Nanobody mutants against a DUF960 domain protein: a design review

The surface covered by the binder is a shallow patch on which one face of a helix, lined with acidic and greasy side chains, lies beside a strand and the loops that border it. It belongs to a DUF960 domain-containing protein from Neobacillus, and the binder is a nanobody of 118 residues. All the structures and binding outcomes below were computed; none was measured in a laboratory.

Target sequence: MFEKEKNRFVTRSVDSEVPIEIQVLIWDFIDELKEKRQSEMDYLQVFQLTIQDGVQVIINTQEEPLKEDCIKVTVPKNKMLSTRIWVMDDGNYSTMLFPSDY

Starting nanobody: QVQLVESGGGLVQAGGSLRLSCAASGSYFSSFDRGWYRQAPGKQRDFLAVINLFGEPDYADSVKGRFTISRDNAKNTAYLQMNSLKVEDTAVYYCAALRYTSTGTIYWGQGTQVTVSS

Modelled complex:
Amino acid sequence: MFEKEKNRFVTRSVDSEVPIEIQVLIWDFIDELKEKRQSEMDYLQVFQLTIQDGVQVIINTQEEPLKEDCIKVTVPKNKMLSTRIWVMDDGNYSTMLFPSDY
Amino acid sequence: QVQLVESGGGLVQAGGSLRLSCAASGSYFSSFDRGWYRQAPGKQRDFLAVINLFGEPDYADSVKGRFTISRDNAKNTAYLQMNSLKVEDTAVYYCAALRYTSTGTIYWGQGTQVTVSS
């Protein structure tokens, strides 16, 4: 699941609204989680982006098995996001999308 | 495997300049903060500079104004431009990739020697 060798896509809305640096960060976070979770990686990865004390917080969750991981990154004030992003693997490719794009 | 590889070290006269490079293999560490540290013989490893994925830098007071950190995200490479070098800058220079997680992992390069002669 989420193989680097597979095509990775973002929806038009994600591409227009999410800075490319944050898109790259989410893909990198996926790669790290894959290595950590291995066969326990779920096909739907949820990323809750919040701003806490002037820092971008990114909380990843998956439902089955239930897992949670968190990173904090410095982001320019005008590029910080408060939103939810999904990354879904469908067997052929992986897509980064907003829940509303589904 | 994923590694950080420093280059550009060597011998330079006081007042001279050097540019250090730190390449990461493939796409690894592309979203990490990238940093430079140094360690002189018998001393602790000292922070010099860090740059976030958006290119915003921060510097130790001791090198501010003389050293400039930058990154090229397309090449997955960070740089340290060192100007107005002093004998006191003689050290092994280490690049680092940093992320603030619950585990707090820092990834280190092998180091490159910088020697400043008077």
């Amino acid at each position: 699941m989420f193989e680097k060798e597979k095509n990775r896509f973002v929806t038009r809305s994600v591409d227009s609204e999410v800075p490319i640096e944050i898109q790259v960060l989410i893909w990198d976070f996926i790669d790290e989680l894959k290595e950590k979770r291995q066969s326990e990686m779920d096909y739907l990865q949820v990323f809750q982006l919040t701003i806490q004390d002037g820092v971008q917080v990114i909380i990843n969750t998956q439902e089955e098995p239930l897992k949670e991981d968190c990173i904090k990154v410095t982001v320019p004030k005008n590029k910080m996001l408060s939103t939810r992003i999904w990354v879904m693997d469908d067997g052929n490719y992986s897509t980064m999308l907003f829940p509303s794009d589904y | 495997q994923v590694q950080l590889v420093e280059s550009g070290g060597g011998l330079v006269q006081a007042g001279g300049s050097l540019r250090l490079s730190c390449a990461a293999s493939g796409s690894y560490f592309s979203s990490f903060d990238r940093g430079w540290y140094r360690q002189a013989p018998g001393k602790q490893r000292d922070f010099l500079a860090v740059i976030n994925l958006f290119g915003e830098p921060d510097y130790a007071d001791s090198v501010k104004g003389r050293f400039t950190i930058s990154r090229d995200n397309a090449k997955n490479t960070a740089y340290l431009q060192m100007n107005s070098l002093k004998v006191e800058d003689t050290a092994v220079y280490y690049c680092a990739a940093l992320r603030y997680t619950s585990t707090g992992t820092i990834y280190w390069g092998q180091g490159t020697q910088v020697t400043v002669s008077s």

Binder residues are numbered sequentially along the chain, not by an antibody scheme. In the starting model, CDR1 met the target's helix, where S30 and S31 hydrogen-bonded to target D28 and S31 also packed against L25. CDR2 covered the start of that helix and the nearby loops: L53 lay on E21, F54 filled a pocket formed by P19, E21, I22, V75, P76 and K79, E56 rested on P76, and N52 hydrogen-bonded to T74. In CDR3, R99 formed a salt bridge with target E32 and packed on I71, while Y100 paired backbone to backbone with K72. Each mutant below was built on the best design up to that point, called the reference.

1. The first mutant combined Y28F in CDR1 with R99S and S102H in CDR3. It was predicted to bind much worse, and the reference stayed as it was. Before the swaps, Y28 had no lasting contact with the target, R99 held E32 and I71, and S102 only skimmed C70. The new complex could not be modelled reliably, so its contacts cannot be read. Loss of the arginine's charge opposite E32 may have contributed, but three swaps came together.

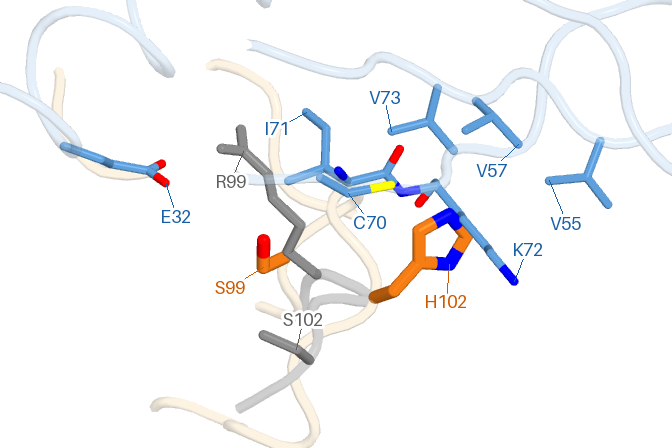
Close-up of R99S and S102H, with the variant laid onto the earlier design's pose: old side chains gray, new ones orange, and target residues, including E32, C70, I71 and K72, blue. Here and below, any dashes link polar atoms that lie close in one sampled model; the text counts only contacts that most of the models share.

2. This mutant carried S30P in CDR1 with L53Q and F54Y in CDR2. A large predicted loss followed, and the reference was kept. S30 had hydrogen-bonded to target D28, L53 had packed on E21, and F54 had sat among P19, E21, I22, V75, P76 and K79. No trustworthy placement emerged for the variant. Proline cannot offer the hydrogen bond that serine's side chain can, a possible factor, though the three effects cannot be separated.

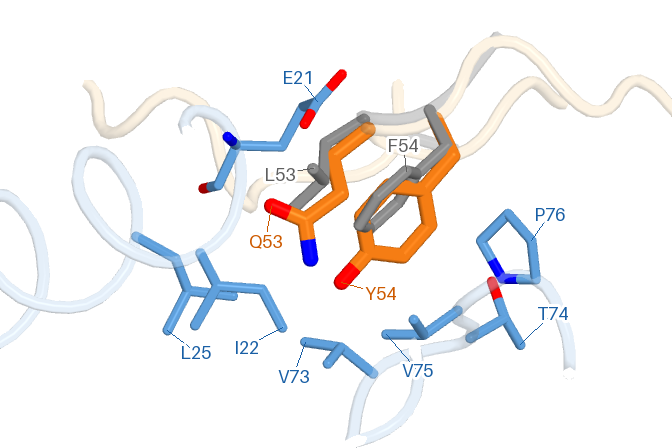
Close-up of F54Y and L53Q, with the variant laid onto the earlier design's pose, beside target residues E21, I22, L25, T74, V75 and P76.

3. Here a single swap, S27G, was made in CDR1. The mutant was predicted to bind worse, so the reference did not change. S27 had only brushed target K4, and G27 made no lasting contact. The larger differences lay elsewhere: Y28 now packed on D31 and E32 and hydrogen-bonded to E35, but S31 lost both its hydrogen bonds to D28, and N52 lost its bond to the backbone of T74. Glycine's flexibility may have let the loop resettle at the expense of those bonds.

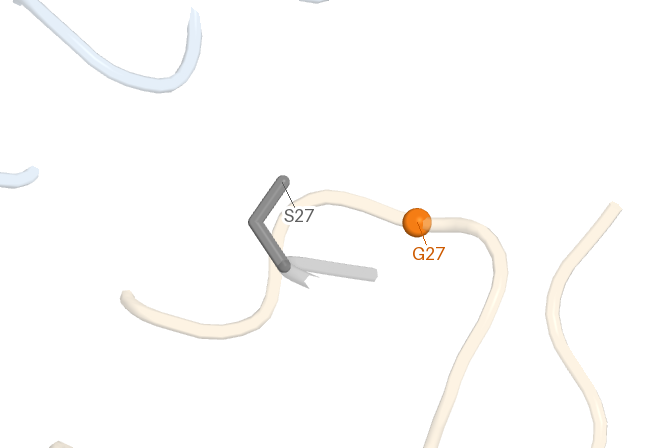
Close-up of S27G, with the old binder laid onto the new pose; no target residue is near enough to be drawn.

4. R99S, in CDR3, was the only swap in this mutant. It was predicted to be severely damaging, and the reference stood. R99 had joined a salt bridge with target E32 and packed on I71; with serine, the model gave no dependable binding pose. Serine is short and uncharged, so it could not replace the salt bridge, which is a likely reason for the loss.

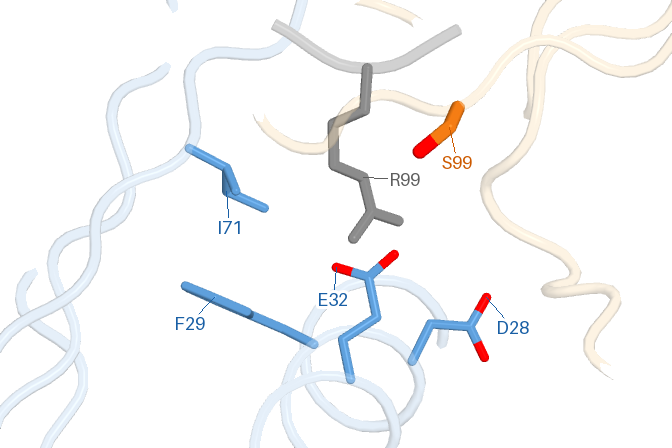
Close-up of R99S beside target residues D28, F29, E32 and I71.

5. Y28G and D33Y in CDR1 were joined by N52F in CDR2. The mutant was predicted to bind much worse, leaving the reference in place. N52 had made hydrogen bonds to the side chain and backbone of target T74, D33 had lain close to T74 with little contact, and Y28 had held nothing firmly. The variant's placement was too uncertain to interpret. Phenylalanine cannot make the side-chain hydrogen bonds of N52, which may have mattered, but no swap was tested apart from the others.

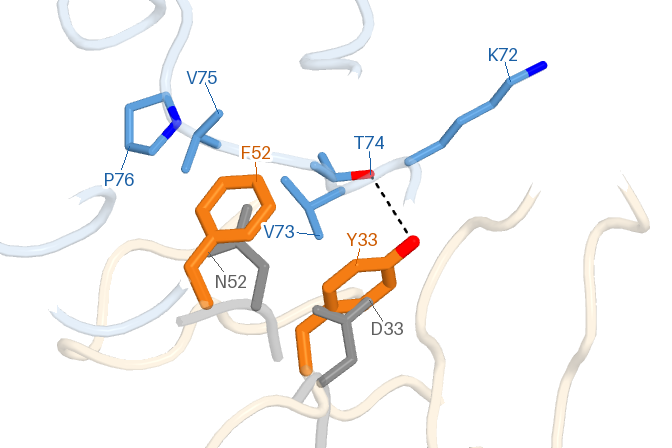
Close-up of N52F and D33Y beside target residues K72, V73, T74, V75 and P76.

6. This mutant brought together S31T in CDR1, E56G in CDR2 and Y100V in CDR3. It met a large predicted loss, and the reference was retained. S31 had packed on target L25 and D28 and hydrogen-bonded to D28, E56 had rested on P76, and Y100 had paired with K72 and packed on it. None of these contacts could be followed into the variant, whose pose was unreliable. Glycine has no side chain to lay on P76, one possible cost among three changes.

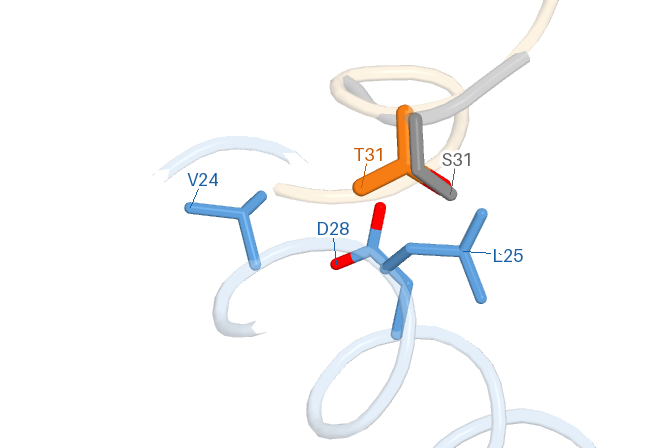
Close-up of S31T, with the variant laid onto the earlier design's pose, beside target residues V24, L25 and D28.

7. Y28F and F29K in CDR1 were combined with L53Q in CDR2. The result was predicted to bind much worse, and the reference remained. L53 had packed on target E21, F29 had sat near D28 without real packing, and Y28 had no stable partner. The variant did not settle into a believable pose. Glutamine is more polar than leucine, so a poorer fit at position 53 is plausible, but the blame cannot be assigned.

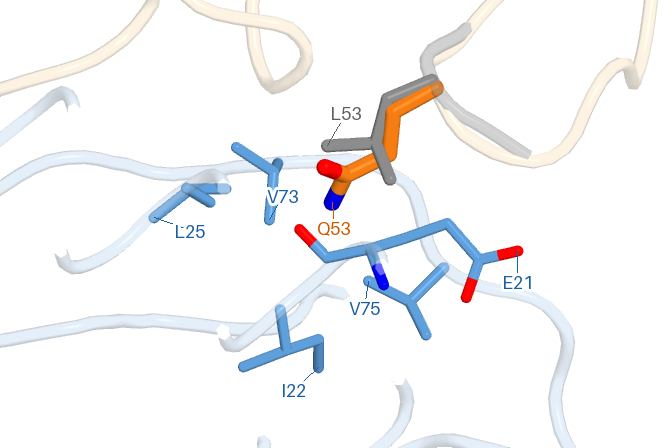
Close-up of L53Q, with the variant laid onto the earlier design's pose, beside target residues E21, I22, L25, V73 and V75.

8. L53S, in CDR2, was tested alone. The swap was predicted to be highly damaging, and the reference was unchanged. L53 had packed on target E21; the serine variant could not be placed with any certainty. A small polar side chain offers much less greasy surface than leucine, which probably weakened this part of the interface.

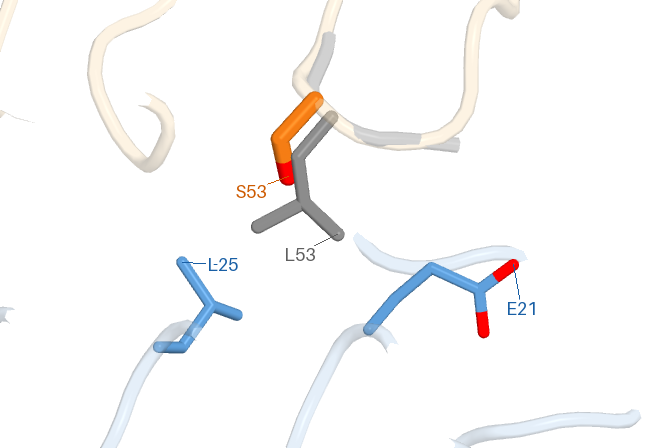
Close-up of L53S beside target residues E21 and L25.

9. E56Q, in CDR2, was the sole change here. It was predicted to be advantageous, and the mutant became the new reference. Residue 56 packed on target P76 both before and after, so the contacts do not explain the gain. Glutamine is close to glutamate in size but carries no charge; removing a negative charge near a target surface rich in acids may have helped.

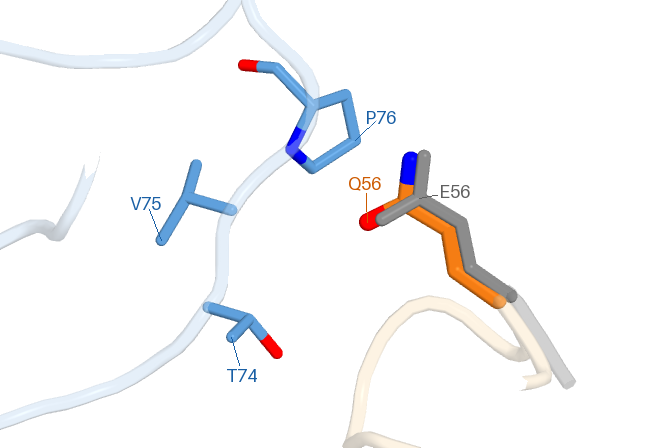
Close-up of E56Q beside target residues T74, V75 and P76.

10. On the Q56 reference, D33Y was made alone in CDR1. The mutant was predicted to bind much worse, so Q56 was carried forward without it. D33 had no lasting contact with the target in this reference, and the tyrosine variant gave no reliable pose. The lost contacts therefore offer no explanation; tyrosine's much greater bulk may have been hard to fit there.

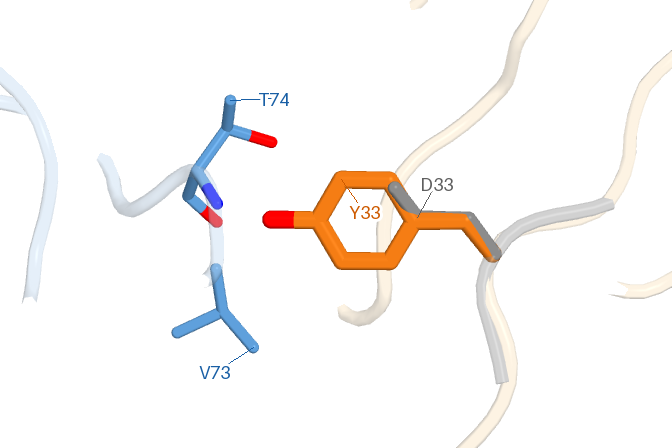
Close-up of D33Y, with the variant laid onto the earlier design's pose, beside target residues V73 and T74.

11. F29E and S31T in CDR1 were made with F54V in CDR2. A large predicted loss resulted, and the reference held. In that reference, F29 packed on target D28, D31 and E32, S31 packed on L25 and D28 and hydrogen-bonded to D28, and F54 covered E21, I22, V75, P76 and K79. The model of the variant was too uncertain to show what replaced them. A glutamate facing three acids would be expected to be repelled, though the other two swaps may share the cost.

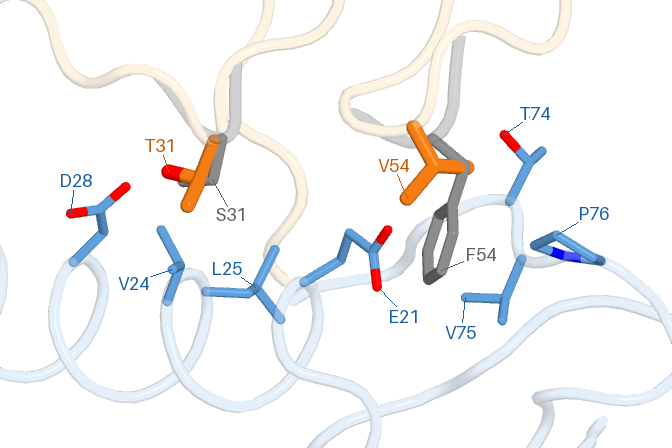
Close-up of F54V and S31T, with the variant laid onto the earlier design's pose, beside target residues E21, V24, L25, D28, V75 and P76.

12. Two neighbours in CDR2 were changed, L53R and F54K. The pair was predicted to be strongly damaging, and the reference stayed. L53 had packed on target E21, and F54 on E21, I22, V75, P76 and K79. The variant could not be positioned dependably. Replacing two greasy side chains with charged ones probably cost packing, but the pair does not show which swap did more harm.

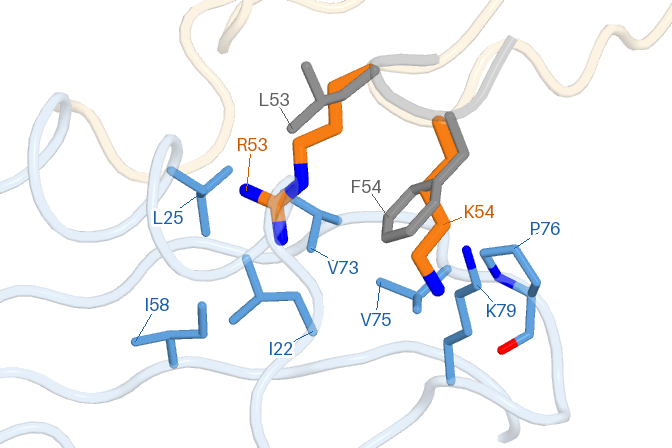
Close-up of F54K and L53R, with the variant laid onto the earlier design's pose, beside target residues I22, L25, V73, V75, P76 and K79.

13. L53A in CDR2 was paired with R99Q in CDR3. This mutant was predicted to bind much worse, and the reference was kept. L53 had lain against target E21, while R99 had bridged to E32 and packed on I71. No firm pose was found for the variant. Glutamine has no charge with which to keep the salt bridge, and alanine is smaller than leucine; either could have contributed.

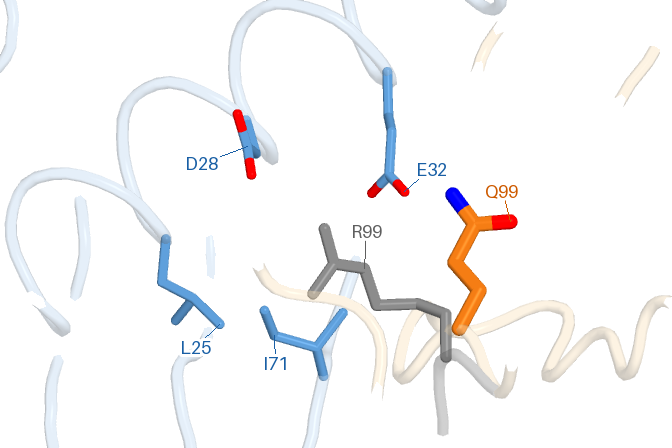
Close-up of R99Q, with the variant laid onto the earlier design's pose, beside target residues L25, D28, E32 and I71.

14. F54Y in CDR2 was joined by T101N in CDR3. The outcome was a large predicted loss, with no change to the reference. F54 had packed on target E21, I22, V75, P76 and K79, and T101 on I71. The variant's pose could not be trusted. Tyrosine keeps the aromatic ring but adds a polar hydroxyl, which may suit the mostly greasy pocket less well; T101N may equally have been at fault.

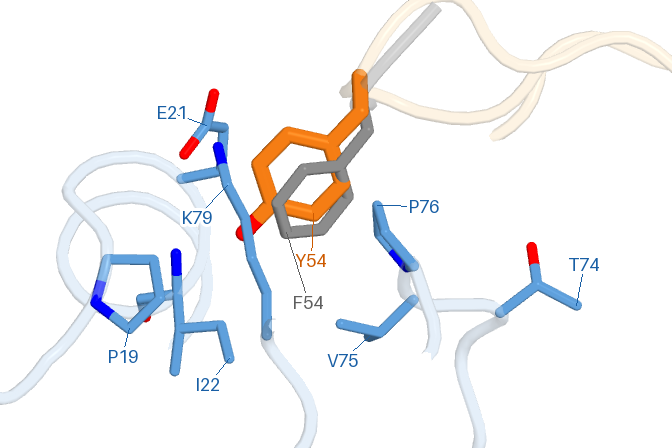
Close-up of F54Y, with the variant laid onto the earlier design's pose, beside target residues P19, E21, I22, T74, V75, P76 and K79.

15. F29S in CDR1 was combined with Y100V in CDR3. The double mutant was predicted to bind better and became the reference. S29 gave up F29's packing on target D28, D31 and E32, keeping only a slight touch on D28. V100 preserved both the backbone pairing with K72 and the packing on it. Elsewhere, the backbones of Q1 and S27 gained hydrogen bonds to E35 and K4 respectively, and the side chain of S27 gained one to E35. A small polar residue may suit the acidic helix better than a greasy ring, but the gain belongs to the pair.

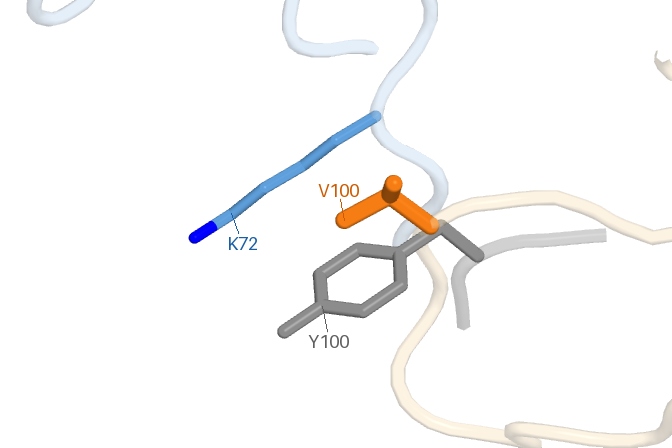
Close-up of Y100V beside target residue K72.

16. This mutant joined S30R and D33E in CDR1 with L53I in CDR2. It was predicted to bind better than the reference and took its place. The backbone of residue 30 kept its hydrogen bond to target D28, while the new arginine formed a salt bridge with D28 and packed on V24, despite lying near the like-charged R8. E33 gained a hydrogen bond to T74, and I53 packed on L25 as well as E21. F54 also regained P19, whereas S27 lost its side-chain bond to E35. The opposite charges of R30 and D28 offer a plausible reason, but the three swaps were not separated.

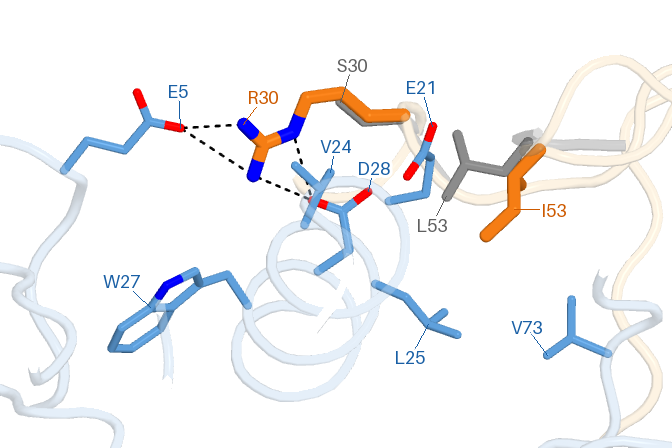
Close-up of S30R and L53I beside target residues E5, E21, V24, L25, W27, D28 and V73.

17. D58E, in CDR2, was made alone. It was predicted to be tolerated, with binding about equal to the reference, which was left unchanged. Neither D58 nor E58 had a lasting contact with the target. The swap also kept the negative charge, so the near-neutral result is unsurprising.

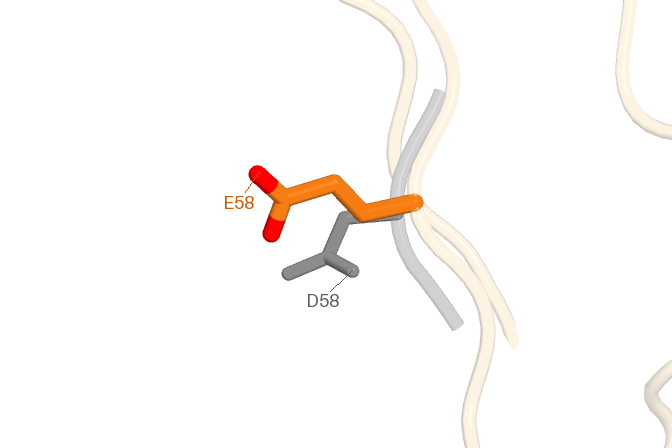
Close-up of D58E; no target residue is near enough to be drawn.

18. I53W in CDR2 was made with T101I and S102W in CDR3. The mutant was predicted to bind much worse, and the reference was retained. W53 packed on target E21 and V24 and hydrogen-bonded to the backbone of E21, but I53's contact with L25 was gone. I101 packed on K72 instead of I71, and W102 packed on C70 where S102 had paired with it through the backbone. V100 gained V73, while R30 lost its packing on V24 and D28 and its backbone bond to D28. The added tryptophan bulk may have disturbed the fit, though the three swaps cannot be told apart.

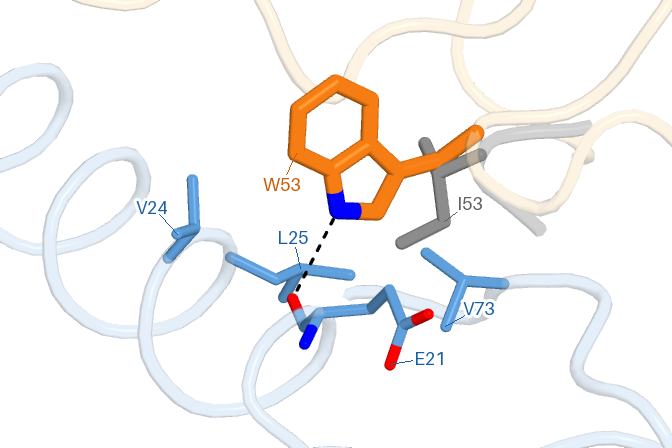
Close-up of I53W beside target residues E21, V24, L25 and V73.

The best design overall was therefore mutant 16, which carried F29S, S30R, D33E, L53I, E56Q and Y100V. It was predicted to bind far better than the starting nanobody, and its modelled interface was confident.

Final nanobody: QVQLVESGGGLVQAGGSLRLSCAASGSYSRSFERGWYRQAPGKQRDFLAVINIFGQPDYADSVKGRFTISRDNAKNTAYLQMNSLKVEDTAVYYCAALRVTSTGTIYWGQGTQVTVSS

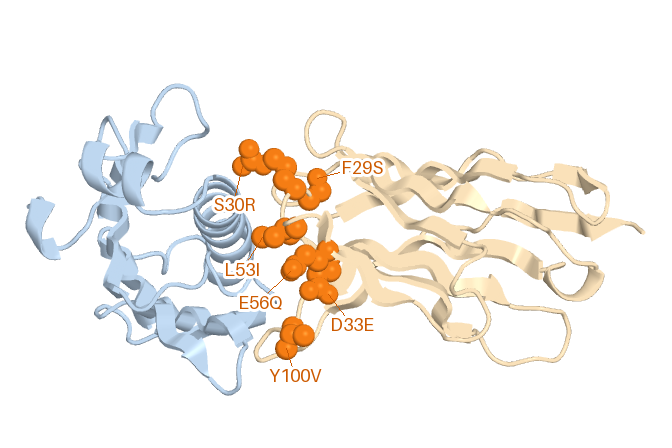
The whole final complex, with the target pale blue, the binder pale orange, and the side chains that differ from the start shown as orange spheres.

What this target wants, as far as the predictions go, is a binder that answers the acids on its helix and keeps compact, greasy side chains beside them. The clearest charged position was 99, where arginine met target E32: serine alone was predicted to be severely damaging, and glutamine failed in company. Position 30 also favored arginine, opposite D28, though that swap was never isolated. At 29, serine appeared in a better-binding pair, while lysine and glutamate appeared only in failed combinations.

In CDR2, position 53 favored leucine or isoleucine. Serine failed there alone; glutamine, arginine, alanine and tryptophan failed alongside other swaps. Phenylalanine at 54 is best kept, since tyrosine, valine and lysine all went with large predicted losses, though never alone. Neutral glutamine was favored over glutamate at 56, and N52 is worth keeping for its hydrogen bonds to T74.

In CDR1, serine was favored over glycine at 27, and S31 is a sensible residue to preserve for its bonds to D28, although threonine was tested only in company. Position 33 should not receive tyrosine; glutamate there was part of a successful trio. In CDR3, valine at 100 kept the backbone pairing with K72, so a large aromatic ring was not needed for that contact. T101 and S102 are safest left alone, with the doubt that their replacements were always tested together with others. Position 58 accepted either acid and seems a poor place to look for gains.